# Reviewing a nanobody against a Flavobacterium DUF4325 protein

The starting design is a nanobody (VHH) modelled against a mostly helical surface of a DUF4325 domain-containing protein from Flavobacterium. All structures and binding effects described here are computed, not measured.

Target, possibly one domain of the full protein: MELILSNYGNVIATDNRSGEIYDIIKKGLTKGESIIIDAKDVTISTKAARIIFGRLYKELKEQFNEKISFRNNNDLFNFSVNEGISTELEN

Starting design: EVQLVESGGGLVQTGGSLRLSCTASGSISSFDGLGWYRQVPGTQYELVAGITSEDSTKYEDSVKGRFTISRDNAKNTLYLQMNSLKPEDTGMYYCAGWRMGNPSRSWGQGTQVTVSS

A model of the two together, with the target as the first chain:
Amino acid sequence: MELILSNYGNVIATDNRSGEIYDIIKKGLTKGESIIIDAKDVTISTKAARIIFGRLYKELKEQFNEKISFRNNNDLFNFSVNEGISTELEN
Amino acid sequence: EVQLVESGGGLVQTGGSLRLSCTASGSISSFDGLGWYRQVPGTQYELVAGITSEDSTKYEDSVKGRFTISRDNAKNTLYLQMNSLKPEDTGMYYCAGWRMGNPSRSWGQGTQVTVSS
Repeated sequence: MELILSNYGNVIATDNRSGEIYDIIKKGLTKGESIIIDAKDVTISTKAARIIFGRLYKELKEQFNEKISFRNNNDLFNFSVNEGISTELEN
Repeated sequence: EVQLVESGGGLVQTGGSLRLSCTASGSISSFDGLGWYRQVPGTQYELVAGITSEDSTKYEDSVKGRFTISRDNAKNTLYLQMNSLKPEDTGMYYCAGWRMGNPSRSWGQGTQVTVSS
């Protein structure tokens, strides 16, 4: 399954949008799919990254890197995702 | 493996400046991201400033224009220049680093910054 993040906006920062994206990814995972996240031209807040990817990492653990992959992501997107995941795991 | 050690904290008056240093036991160029964090006792850590391996920077709104994050890969050192300090900047300051695909951060021990009115 490929998920194009820019379909949800070029800036992803609200709790509602983040929860919506999390739910879509979770449904794909429940069906046994691997998810490819296309992050082209997308800015994500650390809060949004925590809600989406922090929760997913906590649930998937070692399987996160097997089930979730990224394309077209930039360095600041990567910073926010890793910040969100690390923060969720520490709290 | 790579250990981080903060220094440069202290007591300073409002309007003053401090420069924090974070020295790595190994190569800081191995990190994909590095950051300065602060904590007032009883609160969550907050990201103050971050820097990527491509030198993109990110600042918390309350410090923007006053604080500058930088690094010197040759000295294995991350810096935080803090100018125009305010009492609300008081807290324990930590540096941390991460690598892509590994959510475990390498943390320093912290350095106290106290800004008197």

Numbering is sequential along each chain and follows no antibody scheme. The binder's CDR2 loop lies by the target's Asp75, Leu76, Phe79 and Ser80. CDR3 runs along the target from Asn78 to Glu90, also reaching Tyr57 and Asn65. In the binder's framework, Leu47 touches the target's Phe79, while Tyr37 and Trp107 hydrogen-bond to Glu83 and Glu90, respectively.

## 1. Arginine 105 to tyrosine

The binder's Arg105, in CDR3, forms salt bridges with the target's Glu83 and Glu90 and rests against Ser86. Tyrosine brings a large predicted loss. No reliable pose emerges, possibly because a neutral ring cannot pair with the glutamates as arginine does.

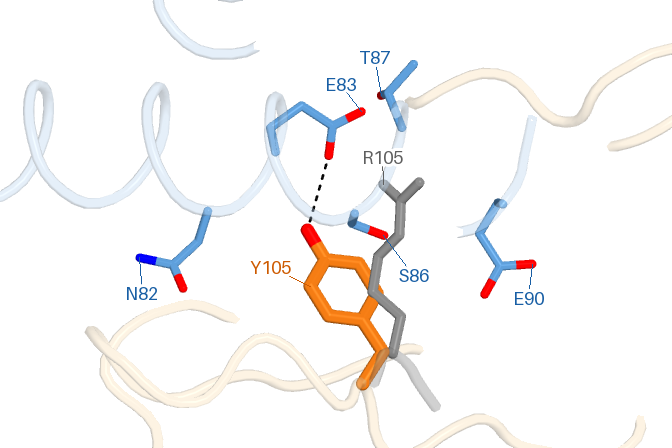
Arginine 105 to tyrosine near the target's Glu83, Ser86 and Glu90, with the old side chain gray, the new one orange and target residues blue. The close-ups each come from a single predicted structure, whose polar contacts are dashed; the text goes by what most predictions agree on, which may be fewer bonds.

## 2. Threonine 52 to tyrosine

Thr52, in CDR2, hydrogen-bonds to the target's Asp75 and touches Phe79. The change is predicted to be very harmful. The variant's placement is uncertain, but tyrosine is probably too long to put its hydroxyl where threonine's sits.

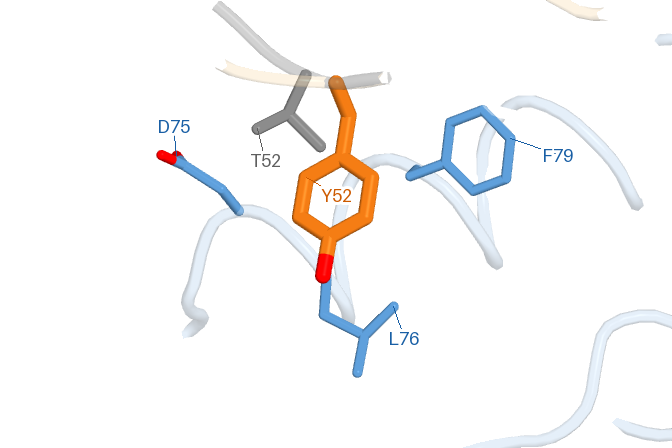
Threonine 52 to tyrosine beside the target's Asp75, Leu76 and Phe79.

## 3. Lysine 58 to methionine

Lys58, in CDR2, makes a hydrogen bond to the target's Ser80. With methionine, predicted binding is improved, and this becomes the best design so far. Met58 gives up that bond and lies against Phe79, while the binder's Leu47 gains contact with Glu83. A flexible, nonpolar chain plausibly suits the aromatic ring better than a charged one.

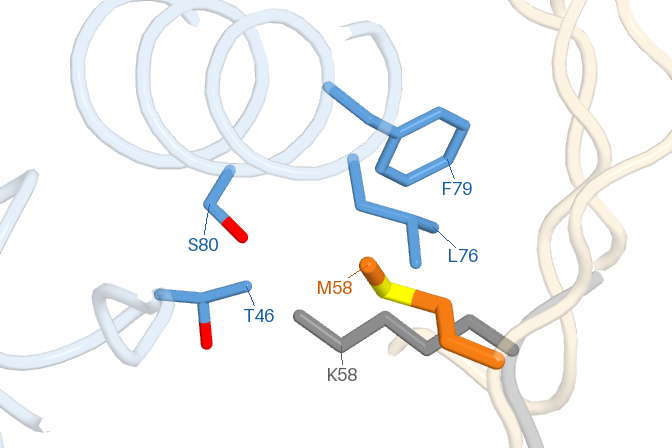
Lysine 58 to methionine near the target's Leu76, Phe79 and Ser80.

## 4. Glycine 33 to aspartate

Gly33, in CDR1, only grazes the target's Phe79. The result is a large predicted loss, and glycine stays. Asp33 meets Phe79, the binder's Trp98 adds contacts with Glu83 and Ser86, and its Met100 leaves Asn78. These shifts do not clearly explain the loss.

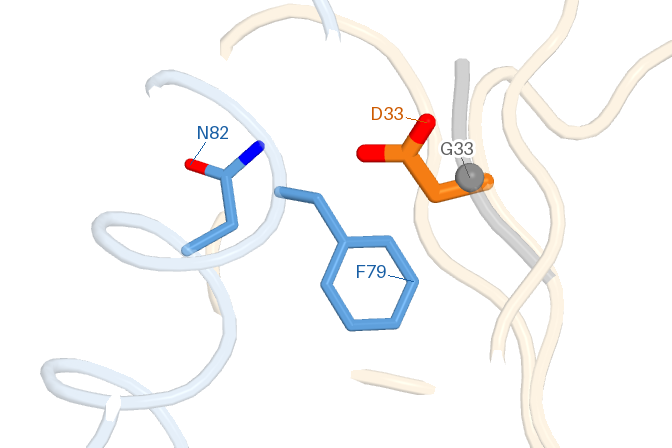
Glycine 33 to aspartate beside the target's Phe79 and Asn82.

## 5. Serine 56 to leucine

Ser56, in CDR2, hydrogen-bonds to the target's Asp75 and touches Leu76. Predicted binding is reduced by the change. Leucine still reaches Leu76 but has no hydroxyl for Asp75, and the binder's Thr52 also loses its bond to that aspartate. The polar pairing seems worth more than added nonpolar bulk.

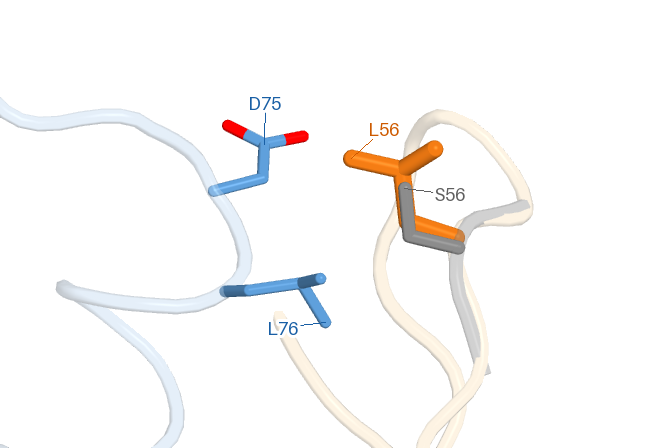
Serine 56 to leucine next to the target's Asp75 and Leu76.

## 6. Arginine 105 to serine

This variant replaces the binder's partner for the target's Glu83 and Glu90 with a small polar residue. It is predicted to be strongly deleterious. The model finds no dependable pose, and serine presumably lacks both the reach and the charge to engage the glutamates.

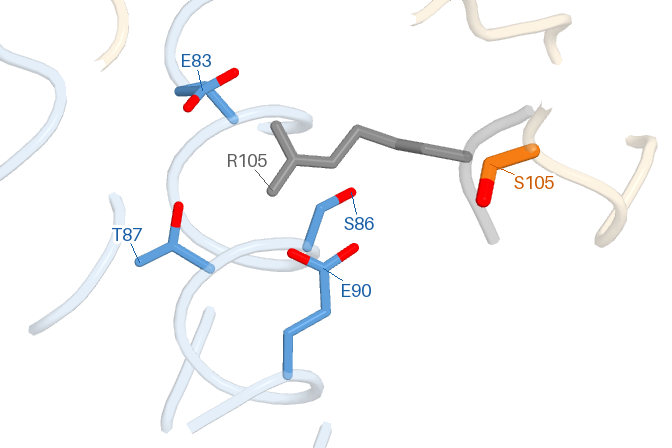
Arginine 105 to serine, overlaid on the earlier design's pose, near the target's Glu83, Ser86 and Glu90.

## 7. Glycine 33 to aspartate, aspartate 55 to glycine, proline 103 to valine

Gly33 sits at the edge of the target's Phe79, and Asp55, in CDR2, has no lasting target contact. Pro103, in CDR3, touches the target's Tyr57, Ile85 and Leu89, with a backbone hydrogen bond to Ser86. Together the changes give a predicted gain, and all three are carried forward.

Val103 keeps proline's contacts except Leu89, Asp33 meets Phe79, and Gly55 stays clear of the target. The binder's Thr52 now reaches Leu76, its Trp98 gains Glu83 and a hydrogen bond to Ser86, and its Met100 leaves Asn78. No single change can take the credit. Since Asp33 alone is predicted to be harmful, its effect may depend on its companions.

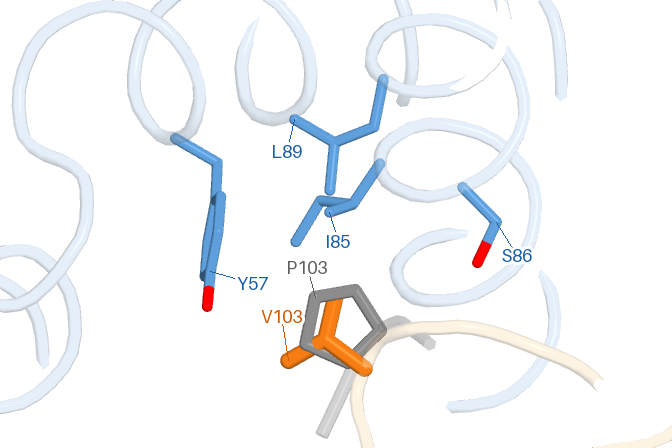
Proline 103 to valine among the target's Tyr57, Ile85, Ser86 and Leu89.

## 8. Methionine 58 to isoleucine, valine 103 to phenylalanine, arginine 105 to lysine

In the best design so far, Met58 covers the target's Leu76 and Phe79, Val103 touches Tyr57 and Ile85, and Arg105 adds a hydrogen bond to Thr87 to its salt bridges. With all three replaced, predicted binding is sharply reduced.

Lys105 retains the salt bridges, but Ile58 loses Leu76, as does the binder's Thr52. Phe103 spreads onto Asn82 and lacks the backbone bond to Ser86, from which the binder's Trp98 also withdraws. Crowding by the new ring is one possible cause, though the changes cannot be separated.

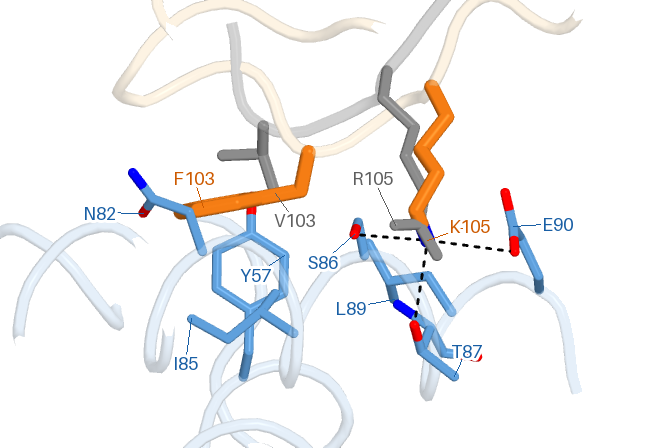
Arginine 105 to lysine and valine 103 to phenylalanine near the target's Tyr57, Ile85, Ser86 and Glu90.

## 9. Tryptophan 98 to leucine

Trp98, in CDR3, spans the target's Phe79, Asn82, Glu83 and Ser86, hydrogen-bonding to the serine. Leucine produces a predicted loss. It touches only Asn82, and although the binder's Val103 picks up Leu89, its Thr52 loses Leu76. Tryptophan's broad ring and NH group likely fit this stretch of helix better.

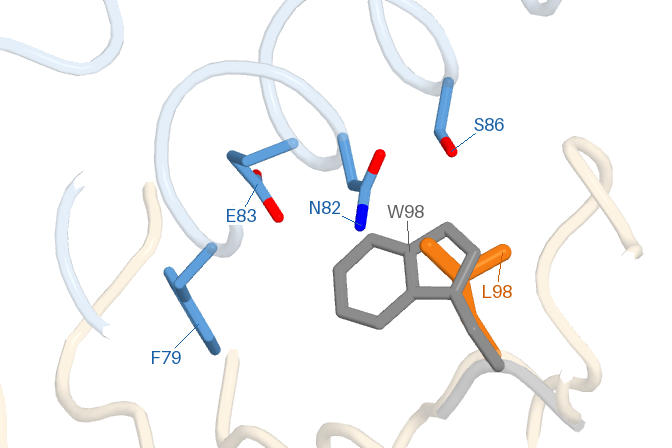
Tryptophan 98 to leucine against the target's Phe79, Asn82, Glu83 and Ser86.

## 10. Glycine 50 to arginine

Gly50, in CDR2, makes only glancing contact with the target's Phe79. Arginine is predicted to be highly deleterious. No convincing complex forms in the model, perhaps because a long, charged side chain has no room so close to the ring.

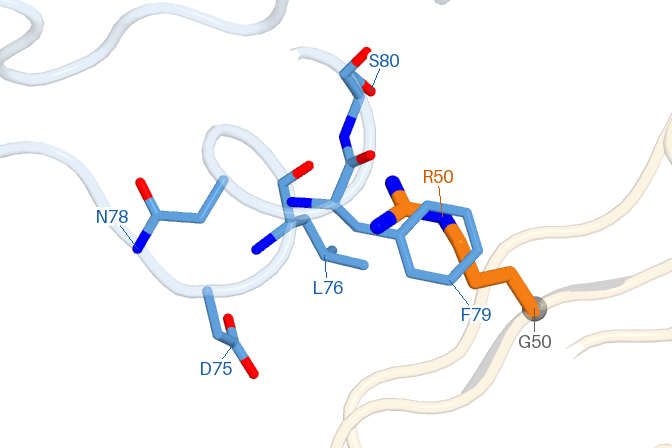
Glycine 50 to arginine, overlaid on the earlier design's pose, near the target's Asp75, Leu76 and Phe79.

## 11. Glutamate 54 to arginine

Glu54, in CDR2, lies against the target's Asp75, putting like charges close together. Reversing the charge is predicted to be roughly neutral, so glutamate is retained. Arg54 touches Asp75 without forming a salt bridge, and the binder's Thr52 loses Leu76. The apparent repulsion may cost little to begin with.

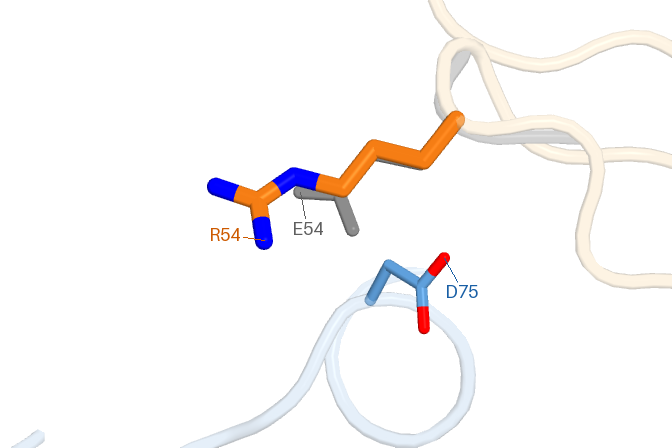
Glutamate 54 to arginine beside the target's Asp75.

## 12. Isoleucine 51 to phenylalanine

Ile51, in CDR2, scarcely contacts the target's Phe79. A large predicted loss follows the change, leaving no trustworthy pose to inspect. This position usually faces a nanobody's core, so a bigger ring might distort the loop.

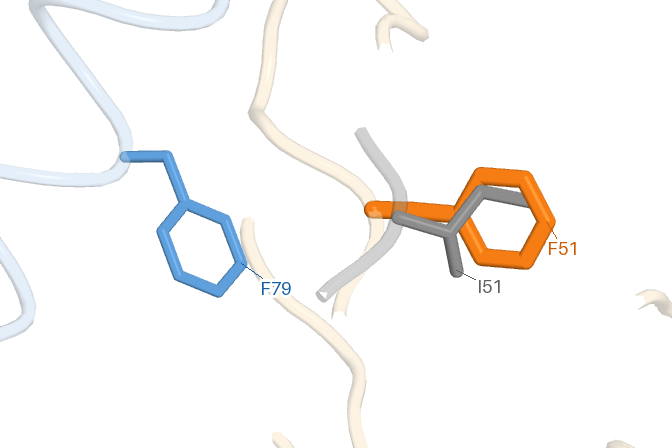
Isoleucine 51 to phenylalanine, overlaid on the earlier design's pose, near the target's Phe79.

## 13. Glutamate 54 to methionine, serine 56 to glycine, arginine 105 to glutamine

Glu54 and Ser56 both adjoin the target's Asp75, the serine through a hydrogen bond, while Arg105 pairs with Glu83 and Glu90. The combination is predicted to be very harmful. Its pose is unresolved and no change is isolated, but removing both the hydroxyl and the positive charge could weaken the interface at opposite ends.

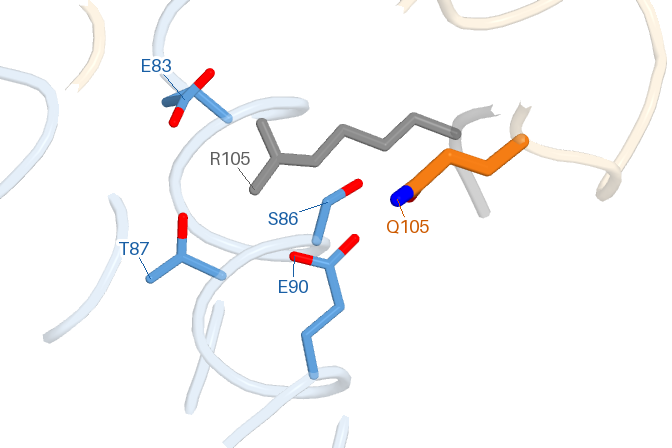
Arginine 105 to glutamine, overlaid on the earlier design's pose, near the target's Glu83, Thr87 and Glu90.

## 14. Arginine 105 to threonine

Here the binder's Arg105, which engages the target's Glu83, Ser86, Thr87 and Glu90, is changed alone. Predicted binding is greatly reduced, and the model cannot settle on a placement. Threonine, like tyrosine and serine, offers a hydroxyl where the glutamates appear to need a positive charge.

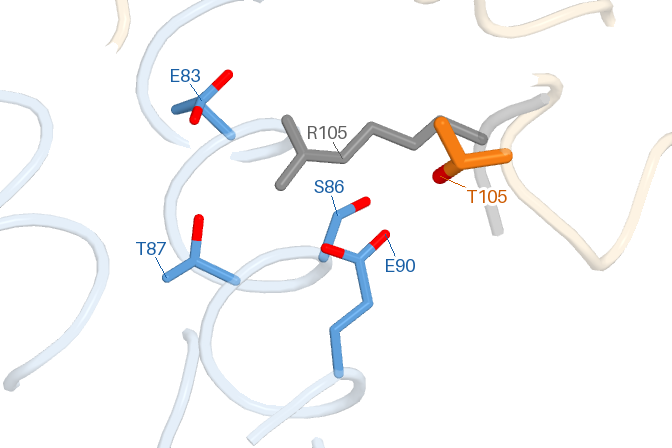
Arginine 105 to threonine, overlaid on the earlier design's pose, near the target's Glu83, Thr87 and Glu90.

## 15. Glutamate 54 to aspartate

This change shortens the binder's acidic side chain beside the target's Asp75. It causes a large predicted loss. Asp54 stays close to Asp75, and the binder's Thr52 and Ser56 both lose their hydrogen bonds to it. The longer glutamate and arginine may hold their charges clear of those bonds, whereas aspartate cannot.

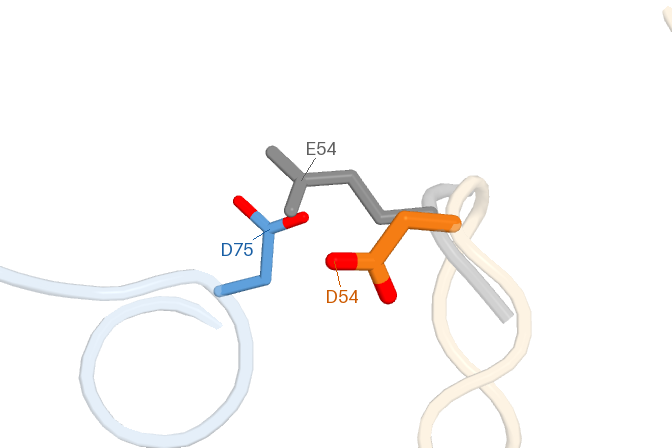
Glutamate 54 to aspartate next to the target's Asp75.

## 16. Methionine 58 to tyrosine

The binder's Met58 rests on the target's Leu76 and Phe79. Tyrosine is predicted to be strongly deleterious. It keeps Phe79 but loses Leu76, as does the binder's Thr52. A rigid ring probably follows this surface less well than methionine does.

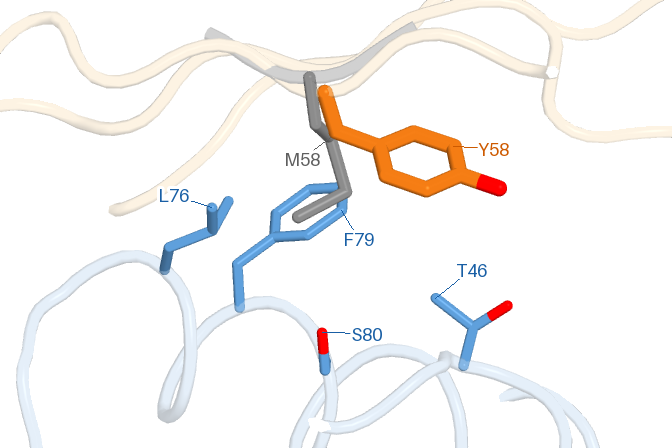
Methionine 58 to tyrosine near the target's Leu76, Phe79 and Ser80.

## The resulting design and what the target wants

The overall best is variant 7, carrying Asp33, Gly55, Met58 and Val103. Its predicted binding is much improved over the start, with moderate confidence in the modelled interface.

Final design: EVQLVESGGGLVQTGGSLRLSCTASGSISSFDDLGWYRQVPGTQYELVAGITSEGSTMYEDSVKGRFTISRDNAKNTLYLQMNSLKPEDTGMYYCAGWRMGNVSRSWGQGTQVTVSS

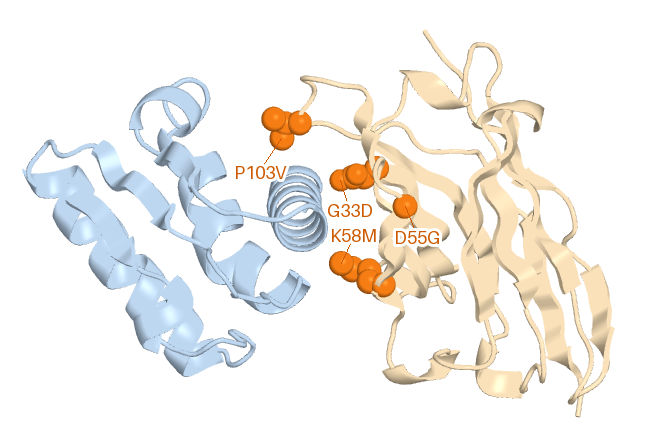
The final complex, with the target pale blue, the binder pale orange and side chains that differ from the start as orange spheres.

The predictions favor a long, positive side chain at binder position 105, facing the target's Glu83 and Glu90. Arginine is the supported choice, since lysine appears only alongside other changes. The binder's Tyr37 and Trp107 also hydrogen-bond to these glutamates, though neither is varied.

At the target's Asp75, they favor small hydroxyl side chains at binder positions 52 and 56, with glutamate or arginine tolerated at 54. Over the target's Leu76 and Phe79 they favor flexible, nonpolar Met58, and along Phe79 to Ser86, the broad ring of Trp98. Val103 suits the target's Tyr57 and Ile85 in the model, but is supported only together with Asp33 and Gly55.

The predictions argue against neutral replacements at binder position 105, extra bulk at 50, 51 or 52, aspartate at 54, leucine at 56 or 98, tyrosine at 58, and aspartate at 33 on its own.